Fitting a helical minibinder to the strands of a PTS EIIA domain

The surface this binder covers is a spread of beta strands on a PTS EIIA type-2 domain-containing protein. Valine, isoleucine, leucine and aromatic side chains share it with small polar ones, and glutamates add an acidic patch.

The target sequence: MENSVVIITVNFITFNSVHLKKFIFDGVVFGTLNDFSQKNKIGFFPYYYLSYAEEPDYKEYFITVLLIINEEKDILDKISFQTLCDELKNYLKVLLTSKKINVGIVNSLFVKHELSNY

The starting minibinder, 88 residues long: SISERVKEDFLRRLREVESVEDMYEFAKRELRKALEYLTLDEAFDLLAEIIKILLDRIMQSKEAQDKLAENINAMNRIIMRYFVRKNR

Predicted starting complex, target first:
Amino acid sequence: MENSVVIITVNFITFNSVHLKKFIFDGVVFGTLNDFSQKNKIGFFPYYYLSYAEEPDYKEYFITVLLIINEEKDILDKISFQTLCDELKNYLKVLLTSKKINVGIVNSLFVKHELSNY
Amino acid sequence: SISERVKEDFLRRLREVESVEDMYEFAKRELRKALEYLTLDEAFDLLAEIIKILLDRIMQSKEAQDKLAENINAMNRIIMRYFVRKNR
Repeated sequence: MENSVVIITVNFITFNSVHLKKFIFDGVVFGTLNDFSQKNKIGFFPYYYLSYAEEPDYKEYFITVLLIINEEKDILDKISFQTLCDELKNYLKVLLTSKKINVGIVNSLFVKHELSNY
Repeated sequence: SISERVKEDFLRRLREVESVEDMYEFAKRELRKALEYLTLDEAFDLLAEIIKILLDRIMQSKEAQDKLAENINAMNRIIMRYFVRKNR
């Protein structure tokens, strides 16, 4: 049984919008994570951090989700965290589209890393 | 290739940094210098490797997790600003 960390980042830009505060994203982020947790029968404490930057012509948003998972390696290897990454990106796009926000570049990255030193 | 050498040198030097705080500052500073030798895809590949090294060093506290996430976002912004500006 090993501690593993999964990092998922999603970044995007918006045009002609107000500054979107972190609470706007809470429902999508925690909802997606909880659904994934239940579907795959794994437990974790979801953390996410939002960074915001203002540029002259657009607004930048950077979301990092950090999951700490204590589970058997064989079980973790069967779980698709790429699917979680894709779902998070998709539901964030849906949220922004539902608010009529013009969204530009959207990138995502995930990292899965085993922390055991033995 | 030049890009592979740049990434390898970056990661080797990062591993040699003594404190996590200095690692964050090293990574942000040296990432800015490295980007001219990397494509966008290669830059994100490097970021993934930076994250793995940081994770091996970091204690599992809420404060450390928040700090890590903040610095991941900062490095992401460094990459995106460079390539957005380059394309304009």

The binder's third helix lies against the target's V5, I7, L109, V111 and H113. Its fourth helix runs from the target's Y47 and Y49, past S51, T64 and F62, to E55, Y58 and E60.

Each variant is made from and compared with the best design so far, called the parent sequence. All edits are to the binder. Every structure and change in binding described here is predicted, not measured.

1. N73->D + N76->Q ranks far lower than the parent sequence. In the parent, the binder's N73 hydrogen-bonds to the target's S51, T64 and F62 backbone, while its N76 rests against that same phenylalanine. The variant cannot be placed reliably on the target. Aspartate brings a charge and lacks the amide's hydrogen-bond donor, a plausible cost, though either edit could be responsible.

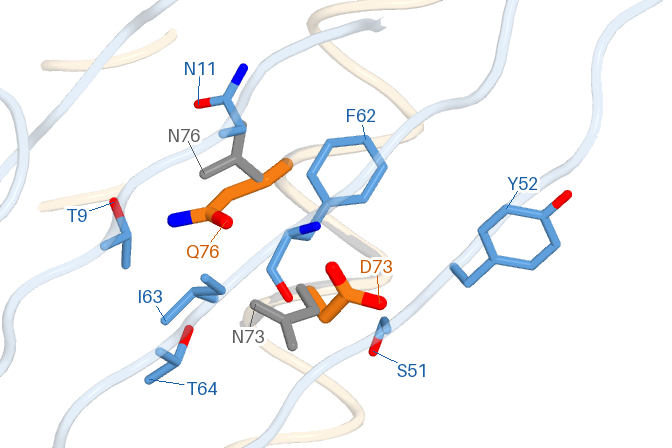
N73->D + N76->Q laid onto the parent's pose, with old side chains gray, new ones orange and target residues, including S51, F62 and T64, blue. Each close-up shows one of several predicted models, with close polar atoms joined by dashes; the text follows the consensus of the predictions, so the two can differ.

2. V17->I + N76->Q gives a predicted loss. The binder's V17 sits in a loop with no lasting target contact, so suspicion falls on lengthening its N76 beside the target's F62. The variant's position is too uncertain to show what changes.

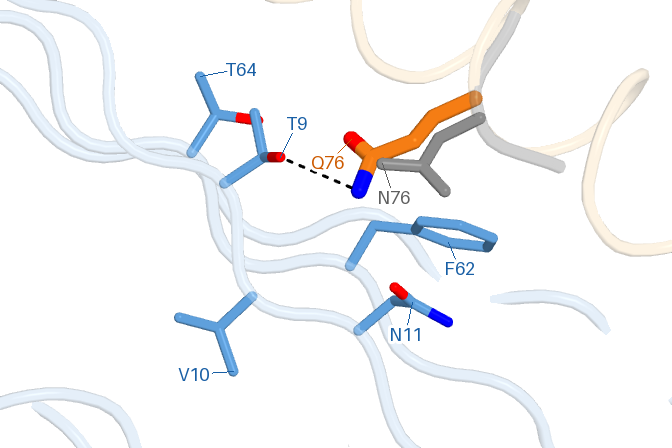
N76->Q near the target's T9, N11, F62 and T64.

3. With I51->L + M80->F, the predicted loss is large. The binder's I51 normally meets the target's I7 and V111, and its M80 meets the target's I105 and N107. No dependable arrangement emerges for the variant. Both replacements are hydrophobic, so shape may be the issue: leucine moves a branch, and phenylalanine swaps a flexible chain for a rigid ring.

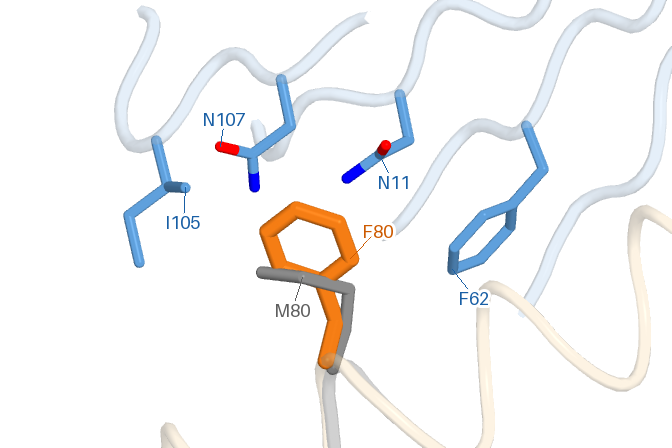
M80->F overlaid on the parent's pose, with the target's N11, F62, I105 and N107.

4. I51->R + R77->Y ranks far lower. The first edit brings a charge to the target's nonpolar I7 and V111. The second removes an arginine that lies along the target's A53 and F62 and forms salt bridges with E55 and E60. Either could explain why the variant finds no clear seat.

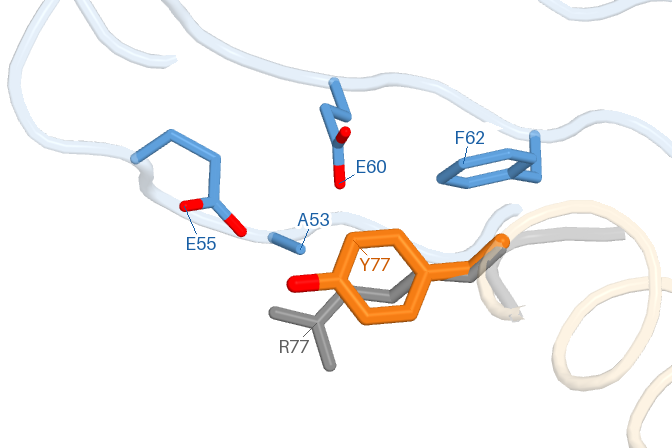
R77->Y overlaid on the parent's pose, with the target's A53, E55, E60 and F62.

5. D56->P + N73->Q ranks about level, and the parent sequence stays. Proline still touches the target's H113 but gives up the hydrogen bond. The binder's Q73 keeps bonds to the target's T64 and F62 backbone, trading S51 for the Y49 backbone, which suggests a longer neutral amide can do similar work. Elsewhere, contacts both appear and disappear.

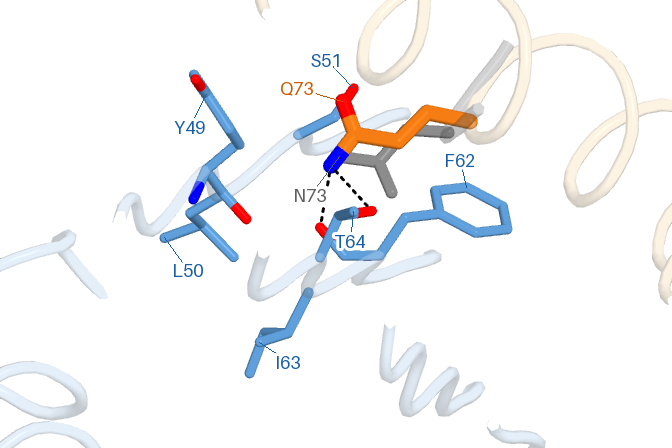
N73->Q among the target's Y49, S51, F62 and T64.

6. K52->A + I72->T brings a large predicted loss. Alanine removes most of a lysine that lies across the target's V111 and H113, while threonine offers the target's I7 a smaller, more polar partner. Lost nonpolar contact is a reasonable guess, but there is no trustworthy model of the complex to check it against.

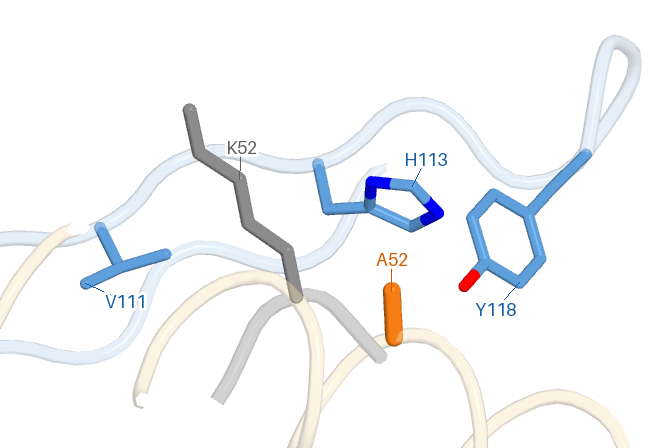
K52->A beside the target's V111, H113 and Y118.

7. K62->R + N73->D ranks far below the parent sequence, and its placement is unresolved. Arginine preserves the positive charge next to the target's Y47, whereas aspartate alters the hydrogen bonding available to the target's S51, T64 and F62 backbone. D73 has now accompanied a large drop with different partners, making it the likelier cause.

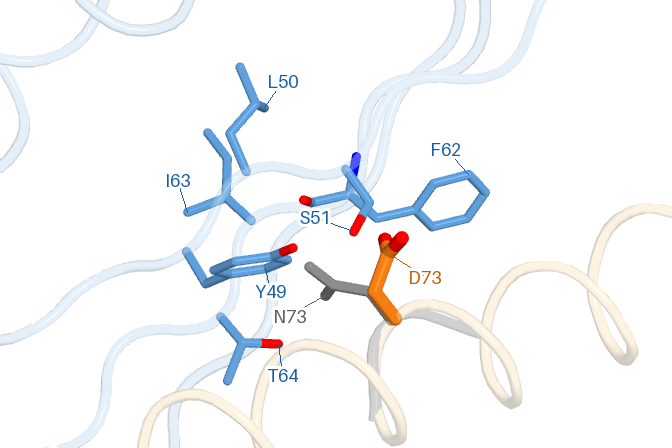
N73->D overlaid on the parent's pose, with the target's S51, F62 and T64.

8. For D56->M + I72->S, the result is a large predicted loss, with no settled binding position. Methionine cannot reproduce aspartate's hydrogen bond to the target's H113, but variant 5 gives up that bond and holds its rank. That points toward serine, which is too small and polar to cover the target's I7 as isoleucine does.

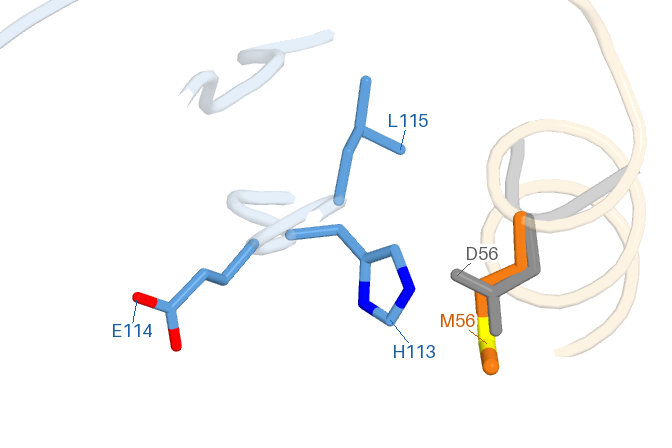
D56->M overlaid on the parent's pose, with the target's H113, E114 and L115.

9. D56->E + V84->T leaves the ranking essentially unchanged and is not carried forward. Glutamate contacts the target's H113 without a hydrogen bond, and threonine only grazes the target's Y58. The binder's D66 gains a bond to the target's Y47, while its M80 leaves the target's I105. Both edited positions appear to have some latitude.

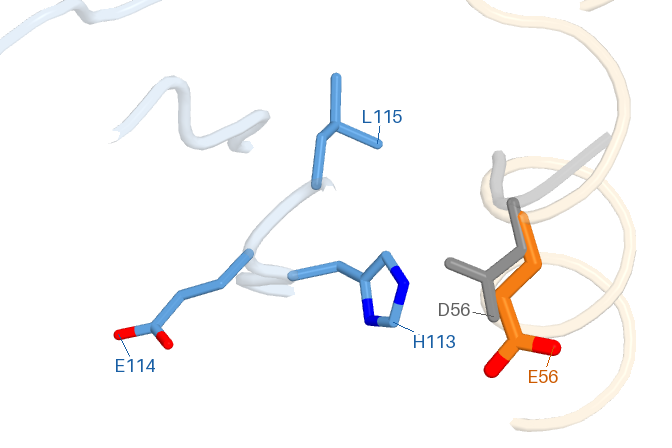
D56->E beside the target's H113, E114 and L115.

10. I51->V + R81->K ranks far lower. Valine takes one carbon away from the contact with the target's I7 and V111, and lysine keeps the charge facing the target's E55 but with less reach. The complex is not predicted with confidence, and the contacts leave it unclear why such mild edits cost so much.

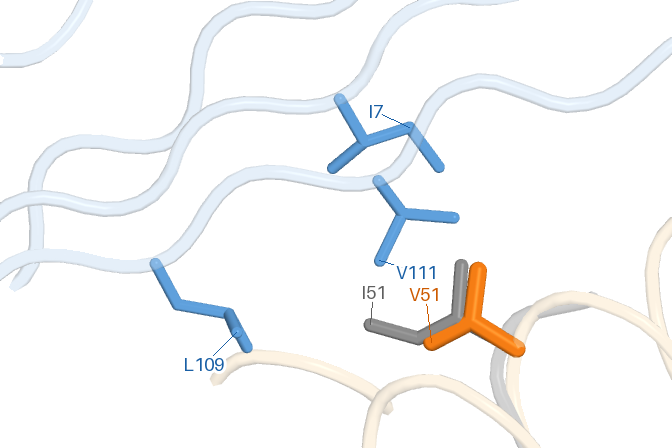
I51->V with the target's I7, L109 and V111.

11. K52->E + I72->N produces a large predicted loss and no reliable placement. Glutamate reverses the charge beside the target's V111 and H113, and asparagine sets an amide against the target's I7. Threonine, serine and asparagine at binder position 72 all coincide with steep drops, suggesting a need for hydrophobic bulk, although none is tested alone.

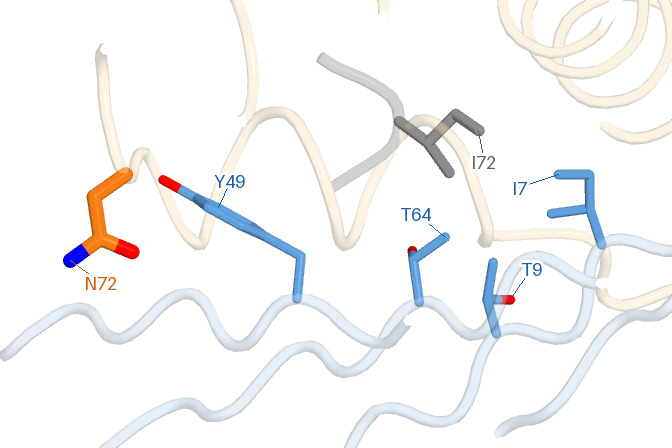
I72->N overlaid on the parent's pose, with the target's I7, T9, Y49 and T64.

12. Q60->K + Q65->Y produces a large predicted gain and becomes the parent sequence. In a binder loop, Q60 only brushes the target's I68 and L115, whereas K60 settles against L115. On the fourth helix, Q65 contacts the target's Y47 and L66, whereas Y65 reaches the target's I68. The binder's F44 and M80 also pick up the target's N107 and F62, respectively. An aromatic ring and lysine's long hydrocarbon stem plausibly cover this nonpolar patch better, but their shares of the gain cannot be separated.

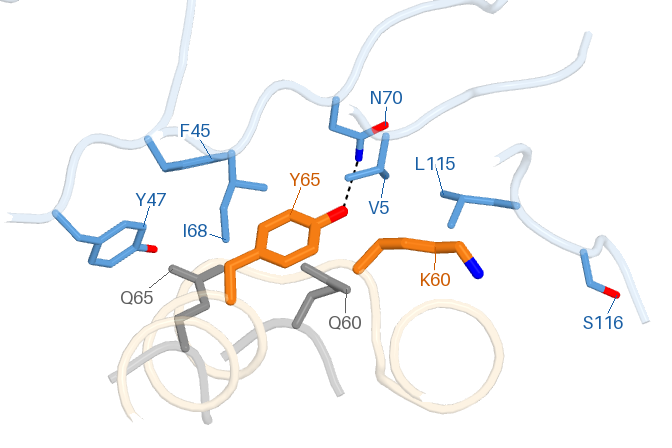
Q60->K + Q65->Y near the target's Y47, I68, L115 and S116.

13. S19->D + K52->Q ranks higher, and both edits join the parent sequence. Binder position 19, in a loop, has no persistent target contact before or after. Q52 keeps lysine's contact with the target's V111 and H113 and adds hydrogen bonds to H113 and the K112 backbone. The binder's D66 also engages the target's Y49. Glutamine's amide, which both donates and accepts hydrogen bonds, is the more visible explanation, though a contribution from D19 is possible.

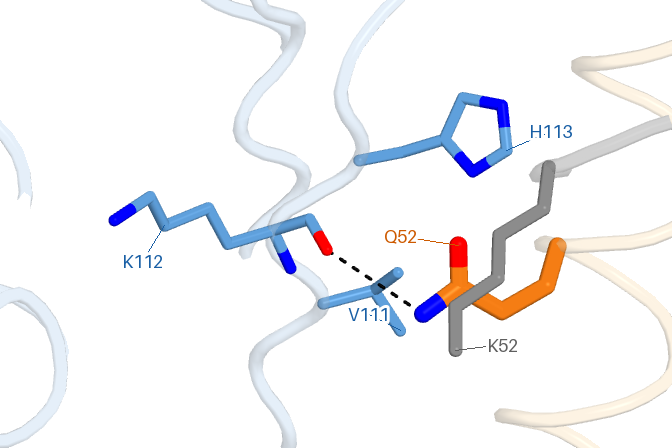
K52->Q with the target's V111, K112 and H113.

14. L47->M + I51->F ranks far lower. In the parent, the binder's L47 sits against the target's L109 and its I51 against the target's V111. Methionine now only skims L109, and phenylalanine holds no stable contact. The binder's Q52 and K60 lose their hydrogen bonds to the target, despite a new salt bridge elsewhere from its R81 to the target's E60. A poorly fitting ring may be unsettling the third helix.

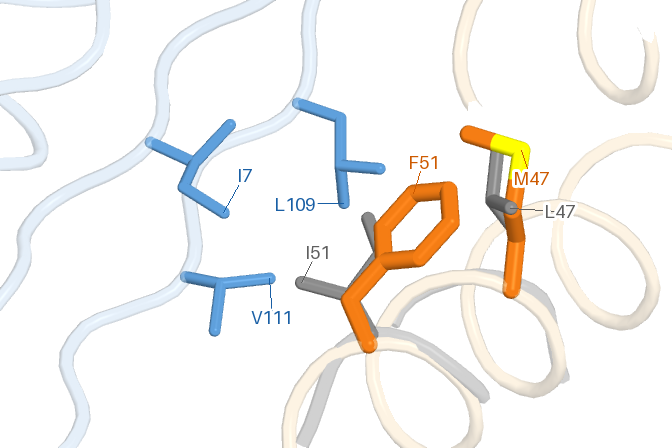
L47->M + I51->F facing the target's I7, L109 and V111.

15. Q52->R + L55->V comes out as a predicted loss. Arginine still lies on the target's V111 and H113 but lacks glutamine's hydrogen bonds. The shorter valine retains the target's V5 and H113 but loses I7. The binder's D56 gains a bond to the target's S116 as its K60 loses one. Each edit gives up a contact, so both may contribute.

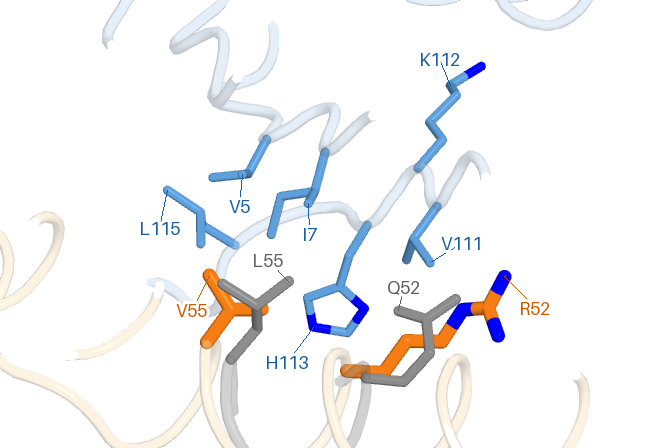
Q52->R + L55->V near the target's V5, I7, V111, K112 and H113.

16. S61->T + N76->Q ranks lower. Binder loop position 61 makes no regular target contact in either form. In this parent, N76 hydrogen-bonds to the target's N11 and touches F62; glutamine does both and adds a bond to the target's T9. However, the binder's Y65 and A69 lose the target's Y47 and T64, respectively. The longer side chain may disturb how the fourth helix sits, which would also fit variants 1 and 2.

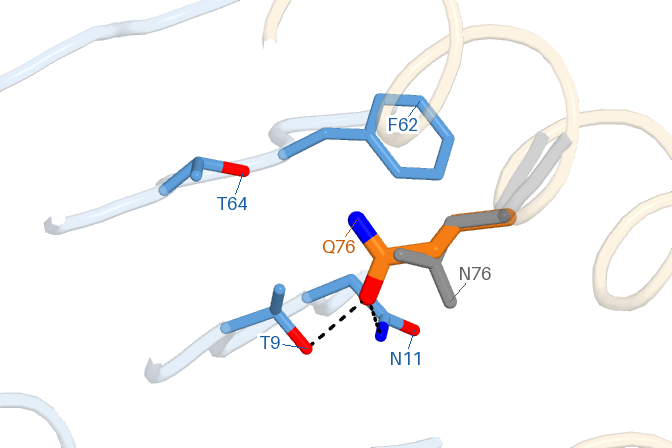
N76->Q among the target's T9, N11, F62 and T64.

17. L55->R + D66->Y leads to a large predicted loss. Arginine puts a charge where leucine covers the target's V5, I7 and H113, and bulky tyrosine replaces an aspartate that hydrogen-bonds to the target's Y49. Either could be disruptive, and the variant's placement is too uncertain to distinguish them.

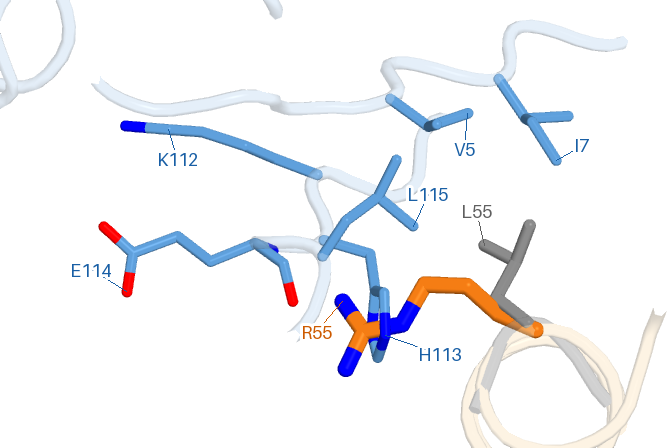
L55->R overlaid on the parent's pose, with the target's V5, I7, H113 and L115.

The best design overall is variant 13, which carries S19->D + K52->Q + Q60->K + Q65->Y. It ranks far higher than the start, and its interface is confidently predicted.

Its sequence: SISERVKEDFLRRLREVEDVEDMYEFAKRELRKALEYLTLDEAFDLLAEIIQILLDRIMKSKEAYDKLAENINAMNRIIMRYFVRKNR

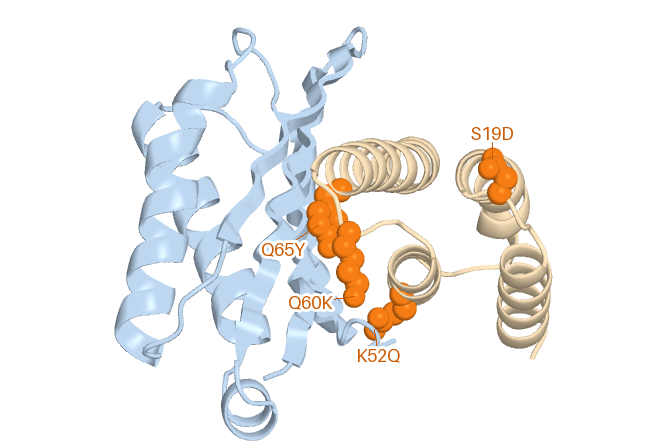
The whole final complex, with the target pale blue, the binder pale orange and the side chains that differ from the start as orange spheres.

What does this target want from a binder? Because the edits come in pairs, preferences at single positions are inferences. The predictions favor closely fitted aliphatic side chains over the target's V5, I7, L109 and V111, supplied by the binder's L47, I51, L55 and I72. Beside that core, they favor tyrosine at binder position 65, which in the final design spans the target's Y47, L66 and I68, together with lysine at 60 against the target's L115 and S116 backbone.

For polar contacts, the predictions favor neutral amides: glutamine at binder position 52 for the target's K112 backbone and H113, asparagine or glutamine at 73 for the target's T64 and F62 backbone, and the shorter asparagine at 76 by the target's N11. The best design also keeps its D66 on the target's Y49, its M80 by the target's F62 and I105, and its R77 and R81 at the acidic patch. Binder positions 56 and 84 look more forgiving.

The predictions argue against a charge in the binder's hydrophobic core, a small polar residue at 72, aspartate at 73 and glutamine at 76. They also favor leaving the binder's I51 alone, since every variant that changes it ranks far lower, even with a replacement as similar as leucine or valine.